The binder covers a largely greasy patch of its target, built from loops that link strands and helices. Methionine, leucine, proline and tyrosine side chains supply most of the surface, while a glutamate, an aspartate, a histidine and an arginine add charge or polarity around them. A good partner has to fill the greasy ground and satisfy the polar groups. The target is a xylose isomerase-like TIM barrel domain-containing protein from Eubacteriales, and the binder is a nanobody, a single antibody domain that makes contact mainly through three loops, CDR1, CDR2 and CDR3. Both chains are numbered sequentially from their first residue, so the nanobody numbers follow no antibody scheme.

Structures and outcomes alike are computed, the verdicts on binding being predictions drawn from scoring modelled interfaces, not laboratory measurements.

Target sequence: MKVTEVEYIVQWAGEHRSYEQKYKEQICFHMCGLFGMDSINCGLMENYSVEHTAQRLRELCYRAGKYTIGVEPMPYSGLPDVKKAWAVVQAAGCDNAKLLLDSWHCVRADQPLDLSVLEGLPAEKIVST

Starting binder sequence: QVQLAESGGGLVQPGGSLRLSCSASGGTFINYAFGWYRQAPGKQRELVASILAARFGGTNYADSVKGRFTISRDNVEKRVYLEMNNLKPEDTAVYYCNAADYYYEYWGQGTQVTVSS

The predicted pose of the binder on its target:
């Protein structure tokens, strides 16, 4: 099992979570405890509605307990942009869910970041890497 | 900035196979999702296949190519591949490599694939 696979939660929004997904989540939370980490990140390959994804995020956040879940947008994924990823985080309403943004993209981007999607985002709801 | 260069296009007979390569330079390769698009004359560019960053784990394909095309990535050599099997005349197009994150997207210049008897 690669370190990146242990540090990242996927396949959390399906109707039925596989045994493998459940096991990988438990490993991720265990590793957070071992290394004193406060947060763990997630991504989503499959495309679902904002409402469906938000419900599954609430369930994931409950399982995460004290850990913060960073929700990462990615093109070609079920959370393809910041707009959808933020809509899901906002709809979930979890204290321990945040939008993950890569600080390197914010600083080193060759094209201007469209910051209009970030207007009104509270800083405490954003996790950067 | 990310710069993309496709190679491996050419002329192939129906039923044949071809492997496209997309080299990426600049930026942090492992953080990008990649897509292969194609555009036939007089048609709109269409997504053929995509591959997410390794931490997501996953690929997607257009229905027209499922089971025949395979997208993959080599994070060490910073290359993305499209293996095309059982090629049909309908696959004739210019194929483009795309690299993207939630801020930016980059395109290659394209490589021609022609499937003809």
């Amino acid at each position: 099992m690669k370190v990146t696979e242990v540090e990242y939660i996927v396949q959390w929004a399906g109707e039925h979570r596989s045994y493998e997904q459940k096991y990988k989540e438990q490993i991720c939370f265990h590793m957070c405890g071992l290394f004193g980490m406060d947060s763990i990140n997630c991504g989503l390959m499959e495309n679902y509605s904002v409402e469906h994804t938000a419900q599954r995020l609430r369930e994931l956040c409950y399982r995460a307990g004290k850990y913060t879940i960073g929700v990462e947008p990615m093109p070609y994924s079920g959370l393809p942009d910041v707009k959808k990823a933020w809509a899901v985080v906002q709809a979930a309403g979890c204290d321990n869910a945040k939008l993950l943004l890569d600080s390197w993209h914010c600083v080193r981007a060759d094209q201007p970041l469209d910051l209009s999607v970030l207007e009104g985002l509270p800083a405490e709801k954003i996790v950067s890497t | 900035q990310v710069q993309l260069a496709e190679s491996g296009g050419g002329l192939v007979q129906p039923g044949g196979s071809l492997r496209l390569s997309c080299s990426a330079s600049g930026g942090t390769f492992i953080n990008y999702a990649f897509g292969w698009y194609r555009q036939a004359p007089g048609k709109q560019r269409e997504l053929v296949a995509s591959i997410l960053a390794a931490r997501f784990g996953g690929t997607n394909y257009a229905d027209s190519v499922k089971g025949r095309f395979t997208i993959s990535r080599d994070n060490v050599e910073k290359r993305v591949y499209l293996e095309m099997n059982n090629l049909k005349p309908e696959d004739t197009a210019v194929y483009y490599c795309n690299a993207a994150d939630y801020y930016y997207e980059y395109w290659g210049q394209g490589t021609q694939v022609t499937v003809s008897s």

In the starting model, target Tyr76 sits among binder residues Ala33, Tyr37, Leu47, Ser50, Leu52 and Asn98, with hydrogen bonds from Tyr37 and Asn98. CDR2 reaches towards target Tyr8, Glu72 and Met74, and CDR3 runs along Pro73, Pro75 and the stretch from Leu101 to Gln111. Each edit below is made on the best design so far, which at the outset is the starting binder.

The first edit is histidine in place of Arg55, in CDR2. The arginine packs against target Tyr8 and forms a salt bridge with target Glu72. The edit yields a binder predicted to grip the target about as firmly as the best design so far, which stays unchanged. His55 still packs on Tyr8 and Glu72 and hydrogen-bonds to Glu72. Histidine can also carry a positive charge, which probably helps it stand in for arginine beside this acid.

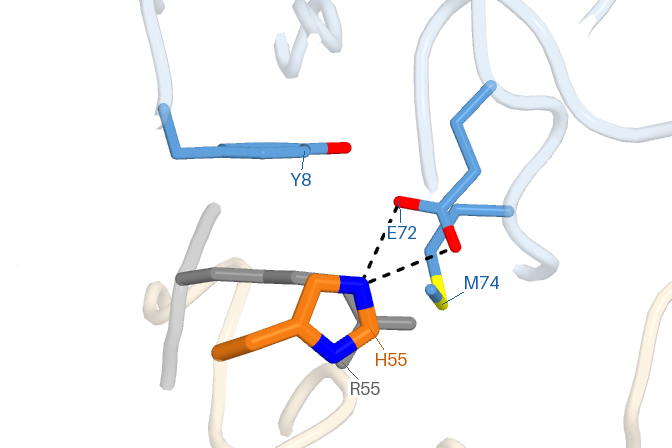
Histidine (orange) in place of Arg55 (gray), near target residues Tyr8, Glu72 and Met74 (blue). These views use one predicted model apiece and draw its polar contacts as dashes; a bond that most other predictions lack is treated as absent in the text.

The next design has tryptophan in place of Leu52, also in CDR2. The leucine packs against target Met45, Tyr76 and Ser77. Against the best design so far, the tryptophan variant loses heavily on predicted affinity, and the leucine is kept. The model settles on no reliable placement for this variant, so its new contacts cannot be read. The likely problem is size: tryptophan is much bulkier than leucine, and the space here may not admit it.

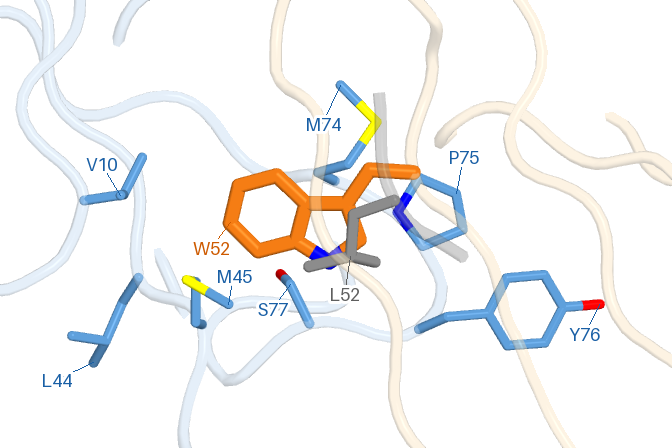
Tryptophan in place of Leu52, near target residues Val10, Leu44, Met45, Met74, Pro75, Tyr76 and Ser77.

In CDR3, the edit is phenylalanine in place of Tyr102. The tyrosine packs against target Pro73, Val82 and Leu101, and its side chain hydrogen-bonds to the backbone of target Asp102. The edit appears to impair binding to the target, by the model's estimate, and Tyr102 stays. Phe102 keeps all three packing contacts but has no hydroxyl, so the hydrogen bond is gone. Losing that polar link probably accounts for the decline.

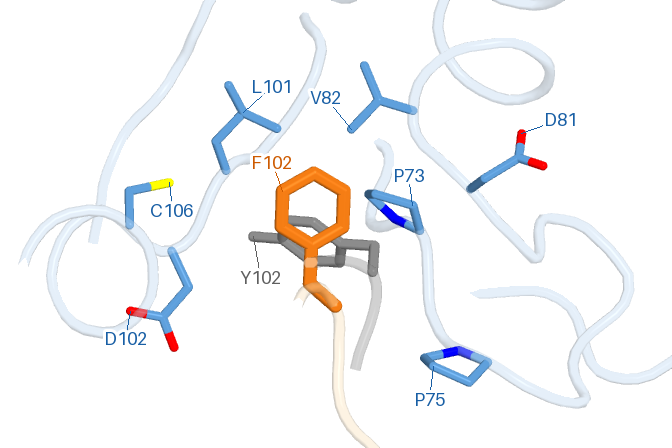
Phenylalanine in place of Tyr102, near target residues Pro73, Pro75, Asp81, Val82, Leu101, Asp102 and Cys106.

Back in CDR2, the edit is lysine in place of Phe56. The phenylalanine touches much of the target: Tyr8, Gly43, Leu44, Glu72, Met74 and Ser77. With lysine in place, binding to the target is predicted to be far weaker than for the best design so far, which keeps its phenylalanine. No dependable pose emerges, so there are no new contacts to compare. A charged chain is probably a poor substitute for an aromatic ring on a surface this greasy, even with Glu72 close by.

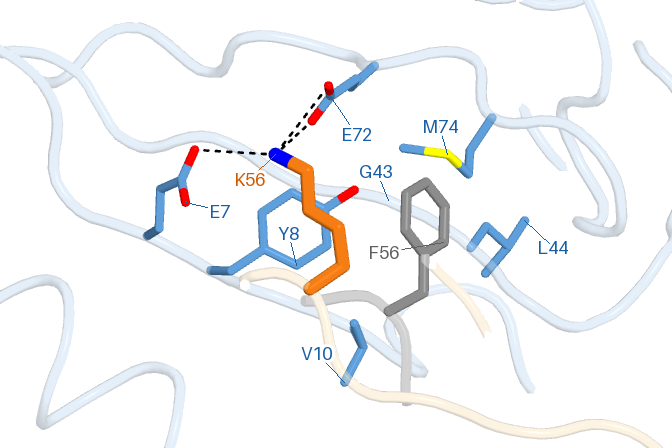
Lysine in place of Phe56, near target residues Glu7, Tyr8, Val10, Gly43, Leu44, Glu72 and Met74.

The following design puts asparagine in place of Gly35, at the end of CDR1. The glycine has no side chain and only grazes target Tyr76. The edit yields a binder predicted to grip the target far less firmly than the best design so far, and the glycine remains. The variant has no trustworthy pose, and the slight contact made by Gly35 does not explain so large a loss. One plausible cause is crowding, since asparagine adds bulk where there was none.

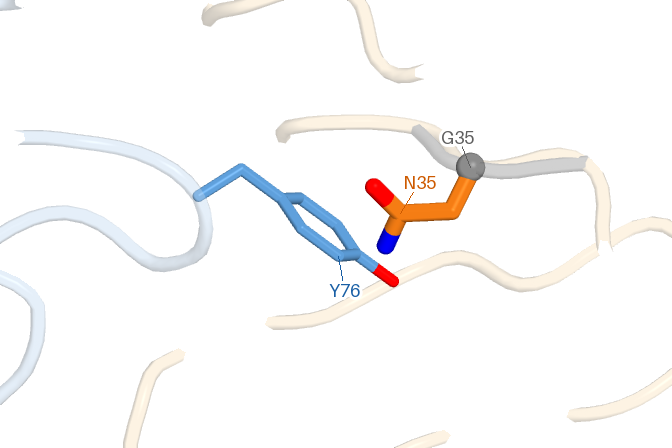
Asparagine in place of Gly35, laid onto the earlier design's pose, near target residue Tyr76.

At the far end of the CDR3 contact, the edit is threonine in place of Tyr104. The tyrosine packs against target Ala109 and Gln111, and its side chain hydrogen-bonds to the backbone of Gln111. Against the best design so far, the threonine variant roughly ties on predicted affinity, so the tyrosine design is carried on. Thr104 merely brushes target His105, while binder Ala53 now packs on target Met74. The smaller residue gives up real contacts at little predicted cost, which suggests that those contacts contribute little.

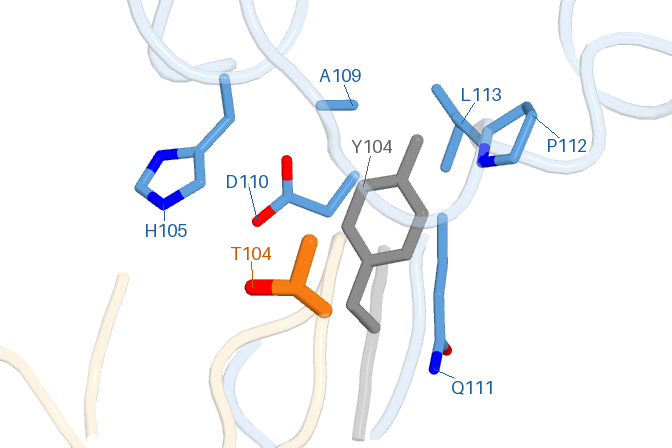
Threonine in place of Tyr104, near target residues His105, Ala109, Asp110, Gln111, Pro112 and Leu113.

Position 52 comes up again, this time with arginine in place of Leu52. The leucine still rests on target Met45, Tyr76 and Ser77. The edit appears to impair binding to the target severely, according to the prediction, and the leucine is retained. Again the model offers no firm pose from which to read contacts. Arginine brings both length and charge to a spot where a compact, greasy side chain had been packing, and either could be to blame.

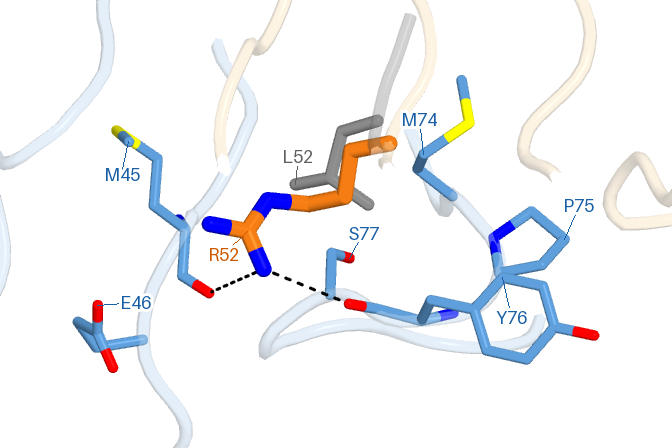
Arginine in place of Leu52, near target residues Met45, Glu46, Met74, Pro75, Tyr76 and Ser77.

Position 55 also returns, with tyrosine in place of Arg55, the residue that packs on target Tyr8 and pairs with Glu72. With tyrosine in place, binding to the target is predicted to be weaker than for the best design so far, which keeps the arginine. Tyr55 packs on Tyr8, Glu72 and Met74 and hydrogen-bonds to Glu72, so it touches more of the target than before. What it lacks is a positive charge to set against the glutamate, a likely reason for the loss.

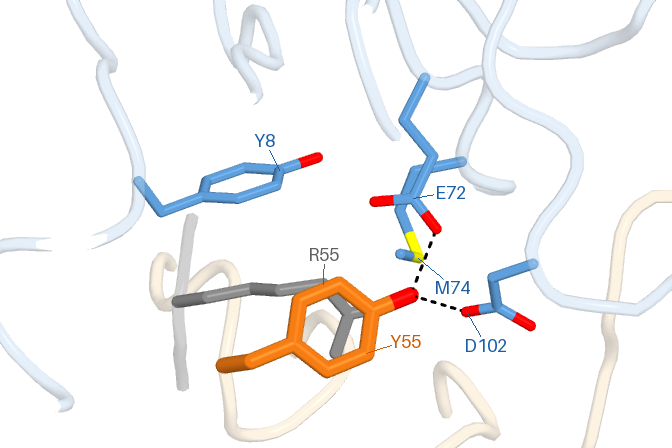
Tyrosine in place of Arg55, near target residues Tyr8, Glu72, Met74 and Asp102.

A further edit at the same position is glutamine in place of Arg55, again replacing the partner of target Glu72 and neighbor of Tyr8. The edit yields a binder predicted to grip the target far less firmly than the best design so far, and the arginine stays. There is no confident placement to inspect. Glutamine is polar but uncharged, so it cannot form the salt bridge, which may be much of the trouble.

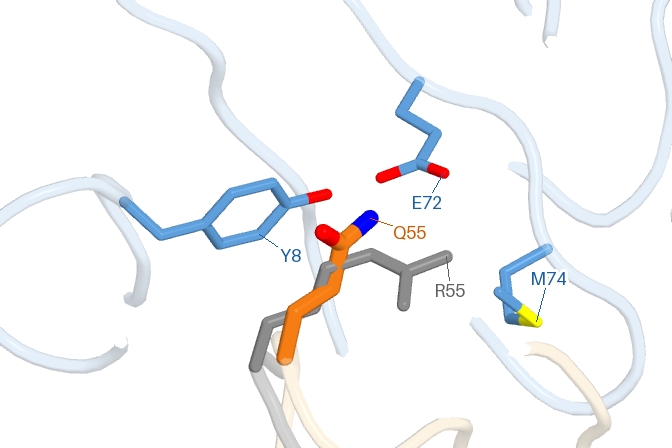
Glutamine in place of Arg55, laid onto the earlier design's pose, near target residues Tyr8, Glu72 and Met74.

Now the edit is serine in place of Tyr102, the CDR3 residue that packs on target Pro73, Val82 and Leu101 and hydrogen-bonds to the backbone of Asp102. Against the best design so far, the serine variant wins on predicted affinity and becomes the new best. Ser102 gives up Val82 and Leu101 but packs on Pro73 and hydrogen-bonds to its backbone. The neighboring binder Tyr103 now packs on target Asp102 and hydrogen-bonds to its backbone, while binder Asp101 loses its hydrogen bond to target His105. A small side chain with a hydroxyl probably suits this spot because it keeps a polar link without the bulk of a ring.

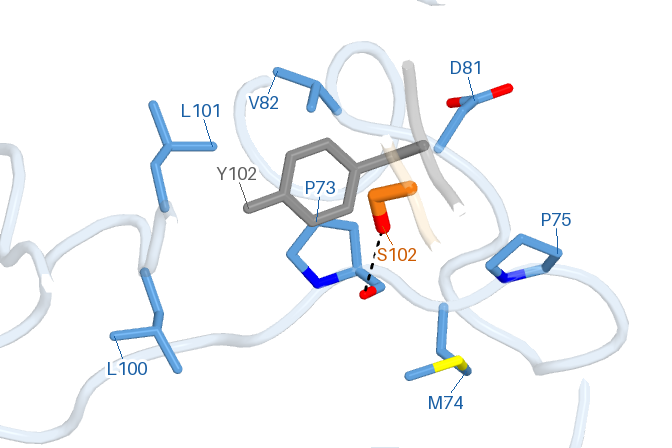
Serine in place of Tyr102, near target residues Pro73, Met74, Pro75, Asp81, Val82, Leu100 and Leu101.

With Ser102 carried forward, the next edit is threonine in place of binder Asp101. In this background the aspartate makes only slight contact with target Met74, Pro75 and His105. The edit appears to have almost no effect on binding to the target, as predicted, and the aspartate is kept. Thr101 grazes Pro75 and Leu113, and binder Tyr103 shifts its packing from Leu113 to Leu115. With so little contact before or after, a change in charge here probably has little to act on.

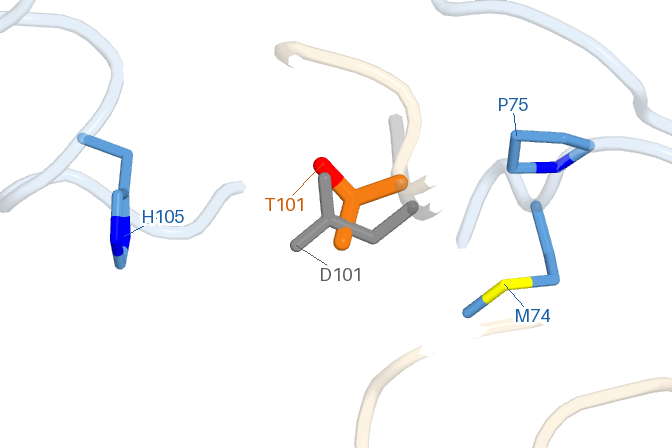
Threonine in place of binder Asp101, near target residues Met74, Pro75 and His105.

One position earlier in CDR3, the edit is glycine in place of Ala100. The alanine packs its small side chain on target Pro75. With glycine in place, binding to the target is predicted to be weaker than for the best design so far, so Ala100 remains. Gly100 only skims Met74 and Pro75. Binder Tyr103 gains packing on target Leu101, but Tyr104 loses Gln111. The missing methyl group, and with it the greasy contact on Pro75, is a likely contributor.

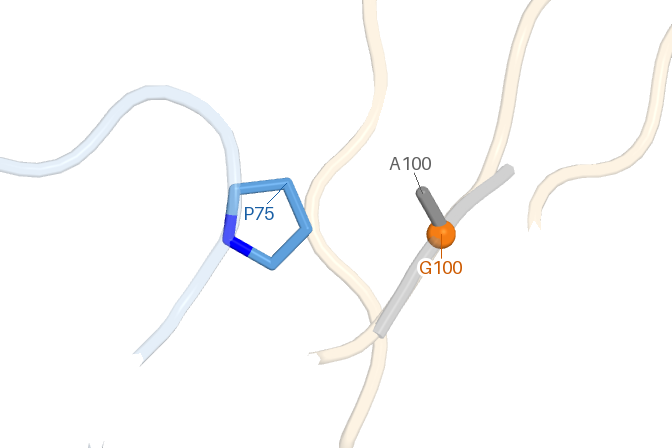
Glycine in place of Ala100, near target residue Pro75.

Position 104 is edited again, with arginine in place of Tyr104. In the current model the tyrosine packs on target His105, Arg108, Gln111 and Pro112. The edit yields a binder predicted to grip the target about as firmly as the best design so far, which is left as it was. Arg104 packs on and hydrogen-bonds to His105 but drops the other three contacts. The new polar link may offset the lost packing, or this position may simply matter little.

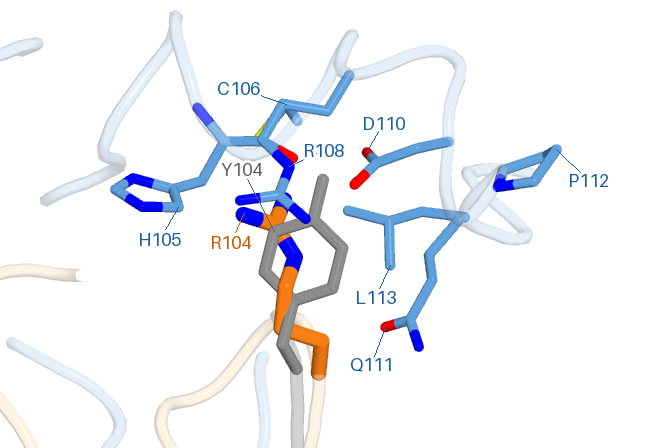
Arginine in place of Tyr104, near target residues His105, Cys106, Arg108, Asp110, Gln111, Pro112 and Leu113.

In CDR2, the edit is proline in place of Ala53, which packs on target Met74. Against the best design so far, the proline variant wins on predicted affinity and is carried forward alongside Ser102. Pro53 still packs on Met74, and binder Tyr104 loses its packing on Gln111, so the contacts do not explain the gain. Proline's somewhat larger nonpolar surface beside the methionine may help.

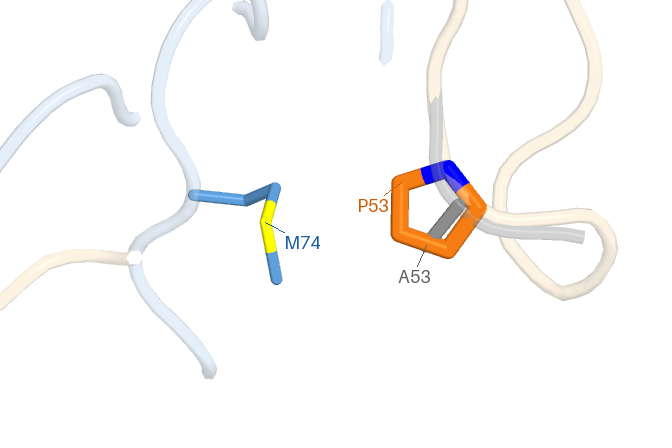
Proline in place of Ala53, near target residue Met74.

In CDR1, the edit is tyrosine in place of Asn31, which just grazes target Met74. The edit appears to have little or no effect on predicted binding to the target, and the asparagine is kept. Tyr31 also does no more than graze Met74, although binder Tyr104 packs on Gln111 again and hydrogen-bonds to its backbone. Position 31 probably lies too far out for even a large aromatic ring to matter much.

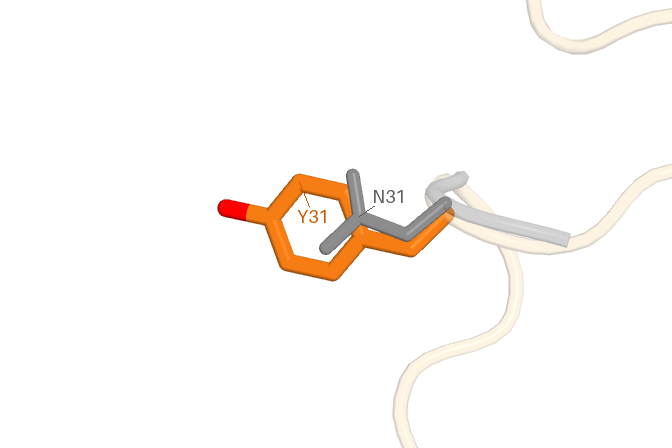
Tyrosine in place of Asn31, with no target residue close enough to be drawn.

The overall best design is therefore the starting binder with two edits, serine in place of Tyr102 and proline in place of Ala53. It is predicted to bind far better than the start, though confidence in its modelled interface is only moderate.

Final binder sequence: QVQLAESGGGLVQPGGSLRLSCSASGGTFINYAFGWYRQAPGKQRELVASILPARFGGTNYADSVKGRFTISRDNVEKRVYLEMNNLKPEDTAVYYCNAADSYYEYWGQGTQVTVSS

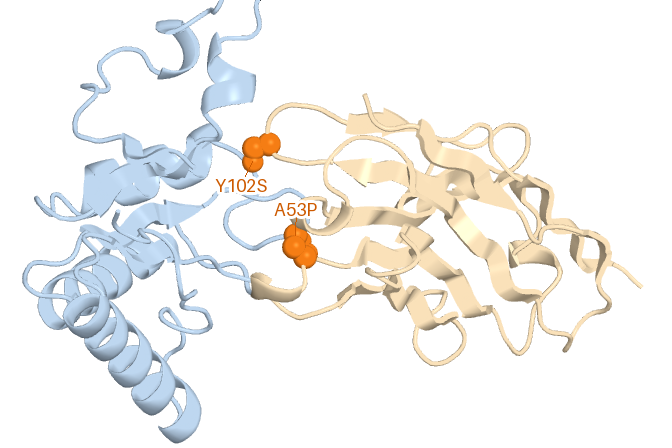
The whole final complex, with the target in pale blue, the binder in pale orange, and the side chains at positions 53 and 102 as orange spheres.

Taken together, the predictions favor a binder that meets the greasy center of this target with compact or aromatic nonpolar side chains. Leu52 belongs against Met45, Tyr76 and Ser77, where neither tryptophan nor arginine is tolerated in the model. Phe56 covers the ground around Tyr8, Leu44 and Met74, and lysine is a poor replacement. Ala100 is worth keeping against Pro75, and proline is favored at position 53 beside Met74, for reasons the contacts leave open.

Near Glu72, position 55 calls for a side chain that can be positively charged: arginine and histidine rank alike, whereas tyrosine and glutamine fall behind. At position 102 a small hydroxyl-bearing residue is favored, with serine ahead of tyrosine and tyrosine ahead of phenylalanine. Gly35 is best left without a side chain, at least as far as asparagine can show. Positions 31, 101 and 104 tolerate the changes tried, so they offer freedom but little predicted gain. The things to avoid are bulk or charge at position 52, lysine at position 56, and the loss of positive charge opposite Glu72.